# Designing a minibinder against a Gulosibacter N-acetyltransferase

The target was an N-acetyltransferase from Gulosibacter.

Target sequence: MTQANASDTTPAEYSYSKDPGNNRYVVHYDDEIVGFASYRELADGVHFDHTVVDQAHQGTGVASKLVRFALDDFERTSKLALIPDCSYVDAWLKRHPDYQHLTEARA

Starting binder sequence: MSEEKRRKFARKLDKLLKKEFPGLSKRVRENIINNLWRDYRNNGEKITRILVLAALYSATYDKKIAKYFKKNADKFVKLAKEAA

Co-folded model of the target and the binder:
Amino acid sequence: MTQANASDTTPAEYSYSKDPGNNRYVVHYDDEIVGFASYRELADGVHFDHTVVDQAHQGTGVASKLVRFALDDFERTSKLALIPDCSYVDAWLKRHPDYQHLTEARA
Amino acid sequence: MSEEKRRKFARKLDKLLKKEFPGLSKRVRENIINNLWRDYRNNGEKITRILVLAALYSATYDKKIAKYFKKNADKFVKLAKEAA
Repeated sequence: MTQANASDTTPAEYSYSKDPGNNRYVVHYDDEIVGFASYRELADGVHFDHTVVDQAHQGTGVASKLVRFALDDFERTSKLALIPDCSYVDAWLKRHPDYQHLTEARA
Repeated sequence: MSEEKRRKFARKLDKLLKKEFPGLSKRVRENIINNLWRDYRNNGEKITRILVLAALYSATYDKKIAKYFKKNADKFVKLAKEAA
């Protein structure tokens, strides 16, 4: 059970990427940013503090795919604990048990 | 090419932010301005609600201020568009 490649199965009009200079993961529709998941590295871990998708693109599964993309990347690129300050990410983790280990720092 | 344009944007937006949101510190206003300019330049010189919210949320880590940004998002969008 993995959706680690959700970005690879997304329709061509949505693309997901990391914008590390701005501490966020972004989703583009065509060539425009239509959503983001922001994070902040602090002493206790990486806080995912905001998840926003433009109203015109809500209800399409984009927010869930954006979070999956972000957490797949986070798992590969960080050993720090994920701290779900954002209620959307917190609820998303509860729905996806395979990702819950990310909330603890890894060796 | 745009250092003069950046300075004009920054001065105008700082004036608008001081007037409309006098409770924000100088540091937070400067972070908002810098983040908005970067997003504006890097995203086709567009001001959208998504880009403004992204810039606001990265300007501070204070949860009370972030809540304030969310509540007042439309006002920030209006000021950003006026400054651009």

All structures and effects of edits described here were inferred from computational predictions, and none was measured.

## Helices 2 and 3 of the binder

For the first mutant, D39A, the predicted binding verdict was strongly unfavorable. Asp39, on the binder's helix 2, had formed a salt bridge with Arg24 on a strand of the target, and alanine made no lasting contact in its place. The neighbouring binder residue Arg38 also lost its hydrogen bond to the target's Asn22. New packing of binder Tyr57 on target Val52, and of binder Tyr61 on target Asp49, did not compensate. The charge pair probably anchored this helix, and the starting design remained the parent sequence.

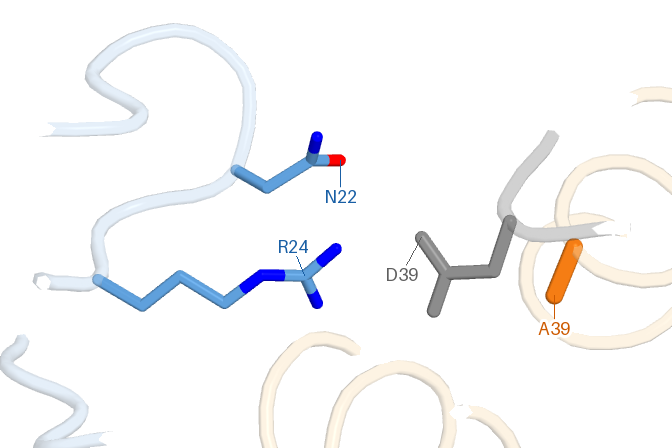
The D39A edit near the target's Asn22 and Arg24, with the old side chain in gray, the new one in orange and target residues in blue. Here and below, any dashes link polar atoms that lie close in one sampled model; the discussion ignores those that don't recur across predictions.

L51F was predicted to be highly detrimental to binding. Leu51, on the binder's helix 3, had rested against the target's Ile33, a simple pairing of aliphatic side chains. With phenylalanine there, the binder could not be placed with confidence. A rigid ring may have fitted poorly where leucine sat, and the edit was dropped.

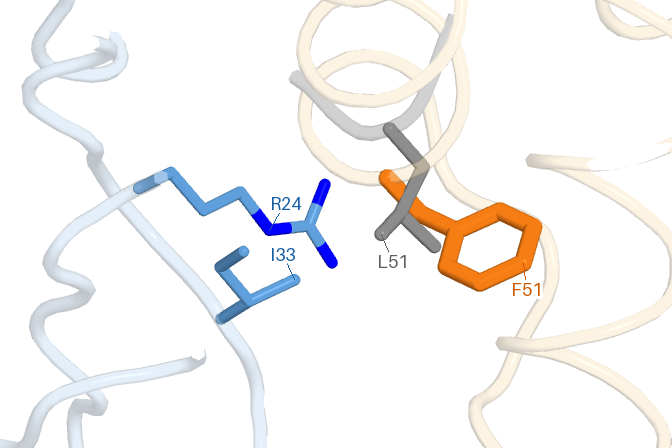
The L51F edit with the target's Arg24 and Ile33.

When the binder took on A54Y, its predicted engagement with the target was greatly enhanced. Ala54, on helix 3, had touched only the target's Phe36. Tyrosine kept that contact, extended across Arg24 and Asn22, and hydrogen-bonded to the Asn22 backbone, although binder Leu53 eased away from Phe36. The alanine had apparently left room unused. Tyrosine suited that space, with a flat ring to lay against aromatic and arginine side chains and a hydroxyl at its far end. This mutant became the parent sequence.

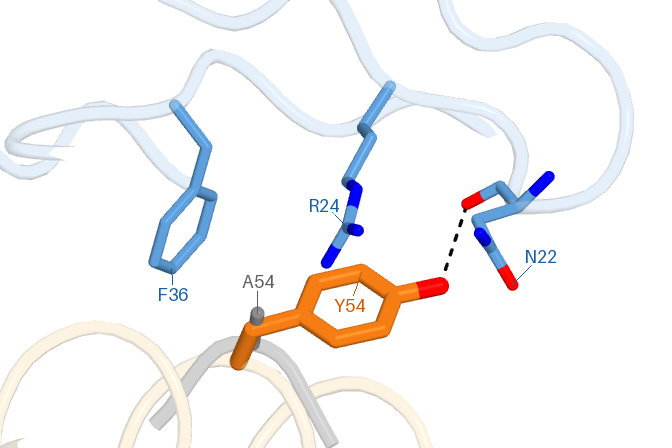
The A54Y edit with the target's Asn22, Arg24 and Phe36.

## Binder positions 54 and 61

After Y54D and Y61I together, modelled binding fell far below that of the parent sequence. Aspartate removed the ring that had spanned the target's Asn22, Arg24 and Phe36. Isoleucine replaced Tyr61, which had lain against the target's Arg40 from the loop after helix 3. No reliable binding geometry emerged, and this mutant could not show how much of the loss belonged to either edit.

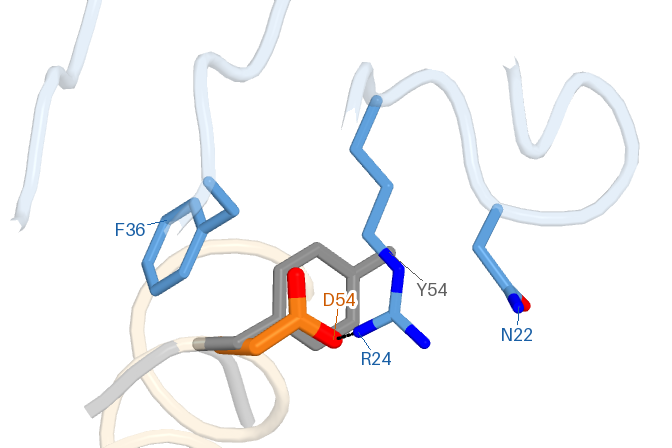
The Y54D edit with the target's Asn22, Arg24 and Phe36.

Looking at Y61F, the computed verdict was again strongly unfavorable. Phenylalanine retained the ring that had packed on the target's Arg40 and lacked only the hydroxyl, yet the binder's placement became uncertain. This suggested that some polarity was useful here, although the tyrosine had shown no hydrogen bond to the target that would explain so large a loss.

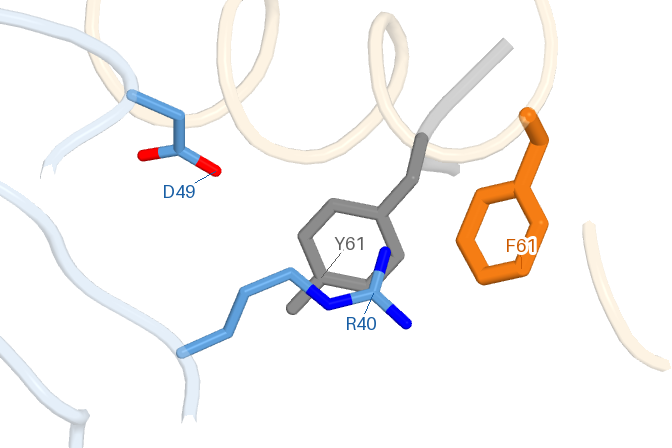
The Y61F edit, laid onto the earlier design's pose, with the target's Arg40 and Asp49.

Y61H was also expected to be very detrimental to binding. The smaller histidine ring only grazed the target's Arg40, where tyrosine had packed against it. A polar side chain alone was evidently not enough in this setting, and the parent sequence kept Tyr61.

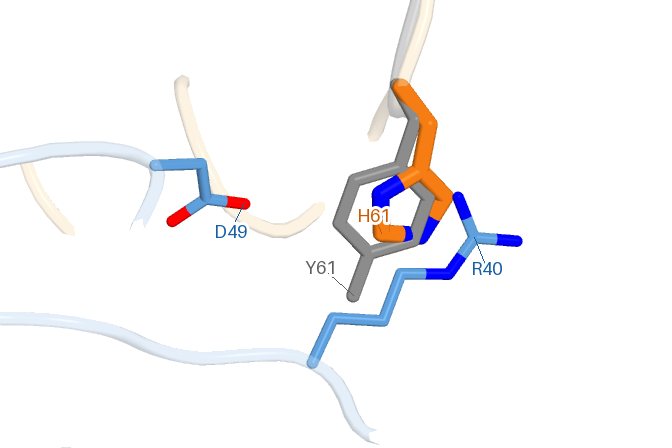
The Y61H edit with the target's Arg40 and Asp49.

## Around the target's Arg24 and Arg40

With D39E, the binder's predicted engagement was severely impaired. Glutamate still formed the salt bridge with the target's Arg24, so the contacts did not account for the result. Its extra methylene may have made the pairing more strained or more costly to hold in place. Whatever the cause, conserving the charge did not make glutamate a substitute for aspartate.

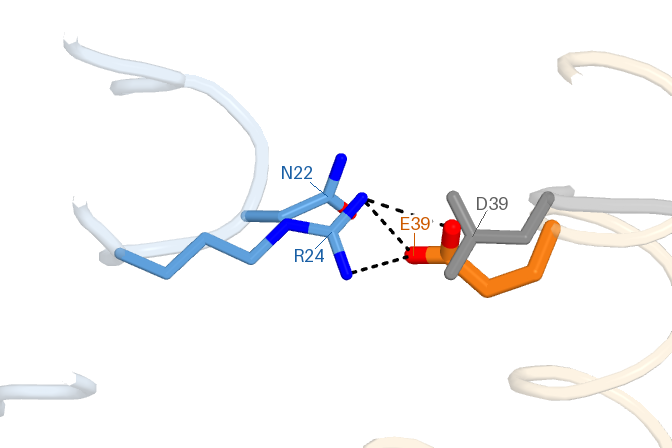
The D39E edit with the target's Asn22 and Arg24.

Combining D39E with Y61H moved modelled binding sharply downward from the parent sequence. Glu39 again paired with the target's Arg24, and this time His61 both packed on the target's Arg40 and hydrogen-bonded to it. Elsewhere, binder Arg38 lost its hydrogen bond to target Asn22, and binder Leu51 came away from target Ile33. Each edit had fared badly alone, and the new hydrogen bond did not rescue the pair.

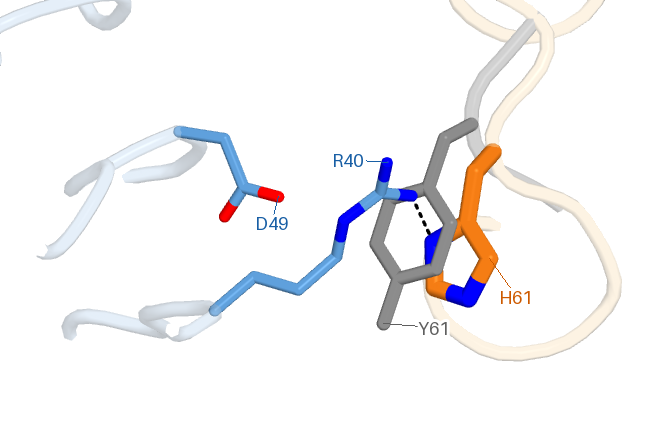
The Y61H edit, made alongside D39E, with the target's Arg40 and Asp49.

For Y54E, the predicted verdict was strongly unfavorable. The tyrosine's packing and backbone hydrogen bond were given up, and the complex had no well-defined arrangement. An acid might look like a natural partner for the target's Arg24, but this position also faced the target's Phe36. A carboxylate was probably a poor fit against that nonpolar ring, which would agree with the earlier mutant carrying Asp54.

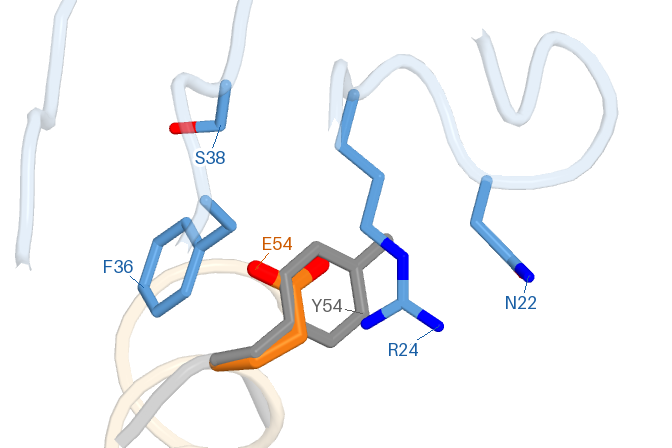
The Y54E edit with the target's Asn22, Arg24, Phe36 and Ser38.

L51N with Y61H was predicted to be detrimental to binding. Asparagine made only marginal contact with the target's Ile33, as might be expected of a short polar group facing a hydrocarbon. His61 packed on the target's Arg40 and formed a hydrogen bond to it. The decline was milder than with Y61H alone, so the lost leucine could not simply be blamed. The parent sequence stayed as it was.

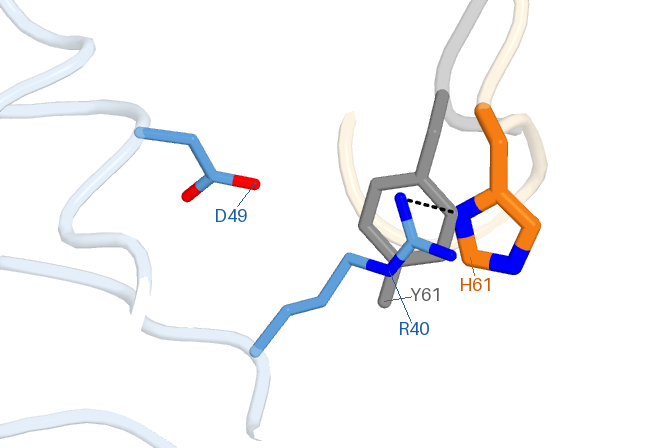
The Y61H edit, made alongside L51N, with the target's Arg40 and Asp49.

## The face of helix 3 and its neighbours

When the binder took on L53Y, its computed engagement was badly impaired. In the parent sequence, Leu53 had only brushed the target's Phe36 and Val52, which might have suggested room for something larger. With tyrosine, however, no dependable pose was found. The ring may have crowded the interface or disturbed the binder's own packing, and a light contact proved a poor guide to available space.

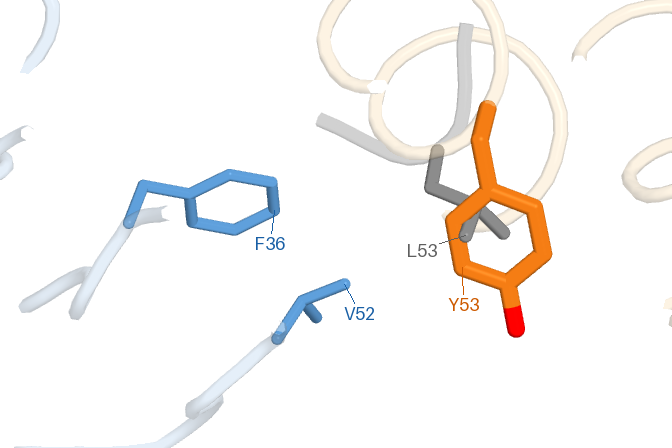
The L53Y edit with the target's Phe36 and Val52.

After Y54L and Y61W, modelled binding dropped far below the parent sequence. Leu54 still packed on the target's Arg24 and Phe36, but lost the packing and hydrogen bond at Asn22. Trp61 lay against the target's Arg40 as tyrosine had. Binder Leu53 returned to Phe36, while binder Arg38 came close to the target's Arg24, bringing positive charges together. The lost bond and the repulsion were both plausible costs, but the edits' separate shares were unknown.

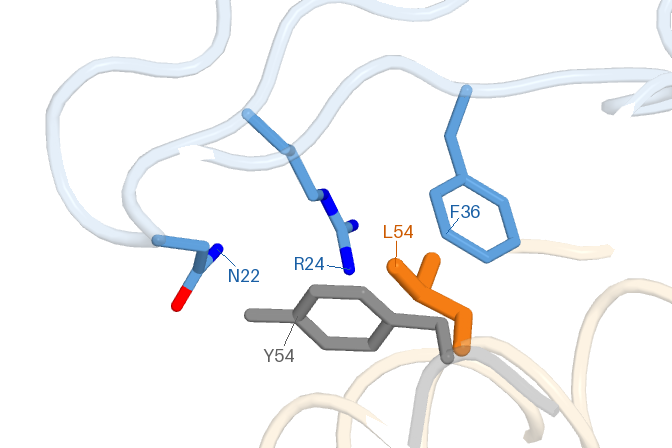
The Y54L edit, made alongside Y61W, with the target's Asn22, Arg24 and Phe36.

Looking at L51W, the predicted binding verdict was heavily unfavorable. Tryptophan kept the leucine's contact with the target's Ile33 and also reached Arg24. Binder Ile50 gained packing on target Gly35, and binder Tyr57 and Thr60 made backbone hydrogen bonds with target Arg40. These added contacts did not explain the loss. Taken with L51F, the result suggested that position 51 accommodated aromatic bulk poorly, however extensive the interface looked.

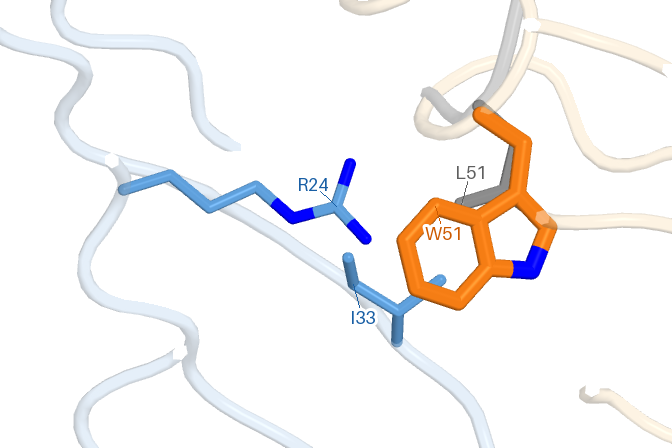
The L51W edit with the target's Arg24 and Ile33.

Y54Q was predicted to be detrimental, though less so than Y54E. Glutamine packed on the target's Arg24 and Phe36, and binder Leu53 regained its contact with Phe36, but the packing and hydrogen bond at the target's Asn22 disappeared. The neutral amide seemed better tolerated than an acid of similar size. Of the residues tried here, only tyrosine both covered Phe36 and bonded to the Asn22 backbone, and it stayed in the parent sequence.

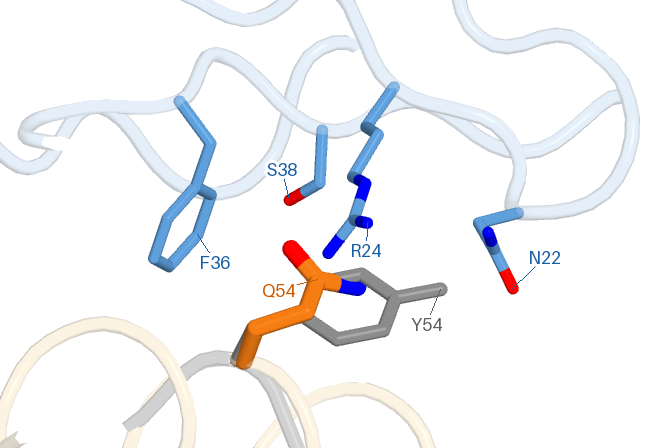
The Y54Q edit with the target's Asn22, Arg24, Phe36 and Ser38.

With D39P, the binder's expected engagement was greatly impaired. Proline gave up the salt bridge to the target's Arg24 and made only a glancing contact with Asn22. Binder Leu51 left target Ile33 and binder Tyr57 left target Phe36, while binder Ile50 picked up target Gly35. Proline lacks a backbone amide hydrogen and tends to distort helices, so it may have shifted the binding face as well as removing the charge.

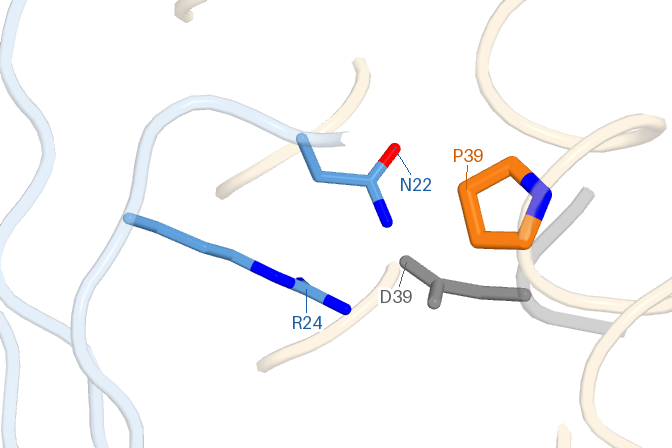
The D39P edit with the target's Asn22 and Arg24.

L53R together with Y61G sent modelled binding steeply downward from the parent sequence. Arginine put a long, charged side chain at the position beside the target's nonpolar Phe36 and Val52. Glycine removed the side chain that had met the target's Arg40 and probably loosened the loop. The binder could not be positioned with any certainty, and either edit might have been responsible.

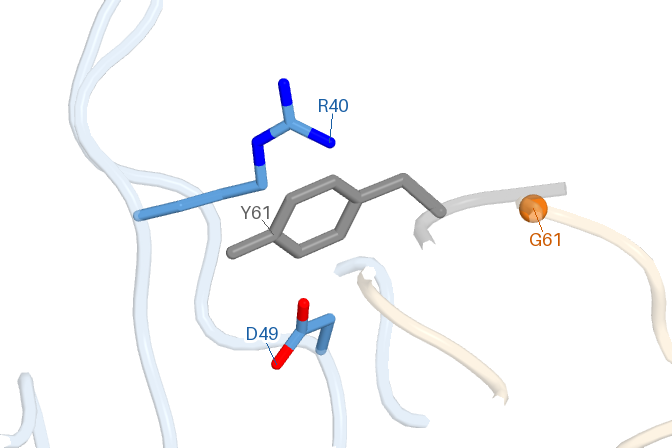
The Y61G edit, made alongside L53R and laid onto the earlier design's pose, with the target's Arg40 and Asp49.

For I50T with Y61D, the predicted binding verdict was favorable. Ile50, on helix 3, had packed on the target's Val34, Phe36, Val53 and Asp54. The smaller threonine kept Val34 and Phe36, added Gly35 and released the others. Asp61 only skimmed the target's Arg40, with no salt bridge, although its negative charge may have suited that neighbourhood. Binder Leu53 settled on target Val52, and binder Thr60 gained a backbone hydrogen bond with Arg40. Binder Tyr54 lost its packing on target Asn22 but kept the hydrogen bond.

Helix 3 may have seated itself a little differently along the strands. Neither edit was tried alone, so the gain belonged to the pair, and both were carried forward.

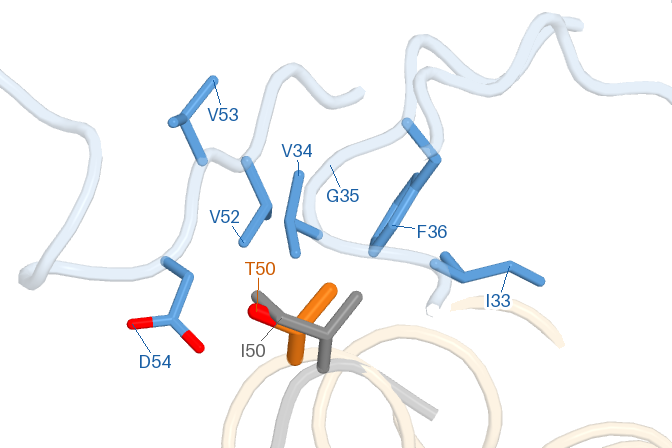
The I50T edit, made alongside Y61D, with the target's Ile33, Val34, Gly35, Phe36, Val52, Val53 and Asp54.

## The assembled interface

The best design overall carried I50T, A54Y and Y61D. Its interface was modelled with confidence, and its predicted binding was far better than that of the starting design.

Final binder sequence: MSEEKRRKFARKLDKLLKKEFPGLSKRVRENIINNLWRDYRNNGEKITRTLVLYALYSATDDKKIAKYFKKNADKFVKLAKEAA

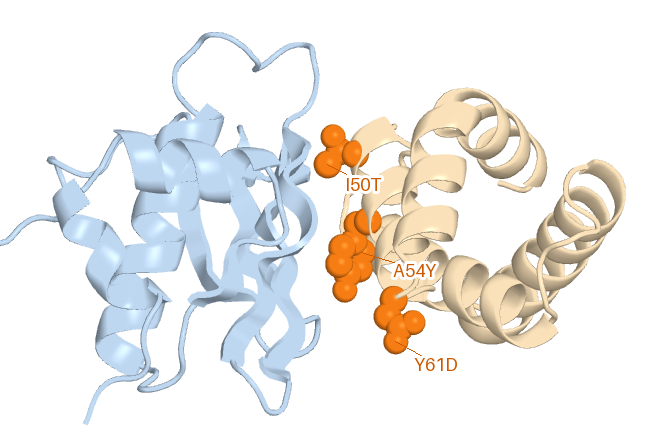
The whole final complex, with the target in pale blue, the binder in pale orange and the side chains changed by I50T, A54Y and Y61D as orange spheres.

## What this target wants from a binder

The predictions favored a helix laid across the target's strands, centred on Phe36. The clearest gain came from tyrosine at binder position 54, with its ring against the target's Phe36 and Arg24 and a hydrogen bond to the Asn22 backbone. Beside it, the preferred residues were modest aliphatic ones, Leu51 on the target's Ile33 and Leu53 on Val52. Binder Thr50 covered the target's Val34 to Phe36, and binder Tyr57, which was never varied, lay on Phe36, His50 and Val52.

Around that patch, the predictions favored aspartate specifically at binder position 39, paired with the target's Arg24. Binder Arg38 hydrogen-bonded to target Asn22, binder Lys46 paired with target Glu32 and binder Asn43 rested on target Ile33, though none of these was tested by an edit. The target's Arg40 was held through backbone hydrogen bonds involving binder Tyr57 and Thr60. Binder position 61 did best with tyrosine, or with aspartate when Thr50 accompanied it.

The predictions argued against aromatic rings at binder positions 51 and 53, acids or smaller side chains at 54, alanine, glutamate or proline at 39, and phenylalanine or histidine at 61. Neither a chemically conservative edit nor a richer set of contacts was enough to ensure that predicted binding held up.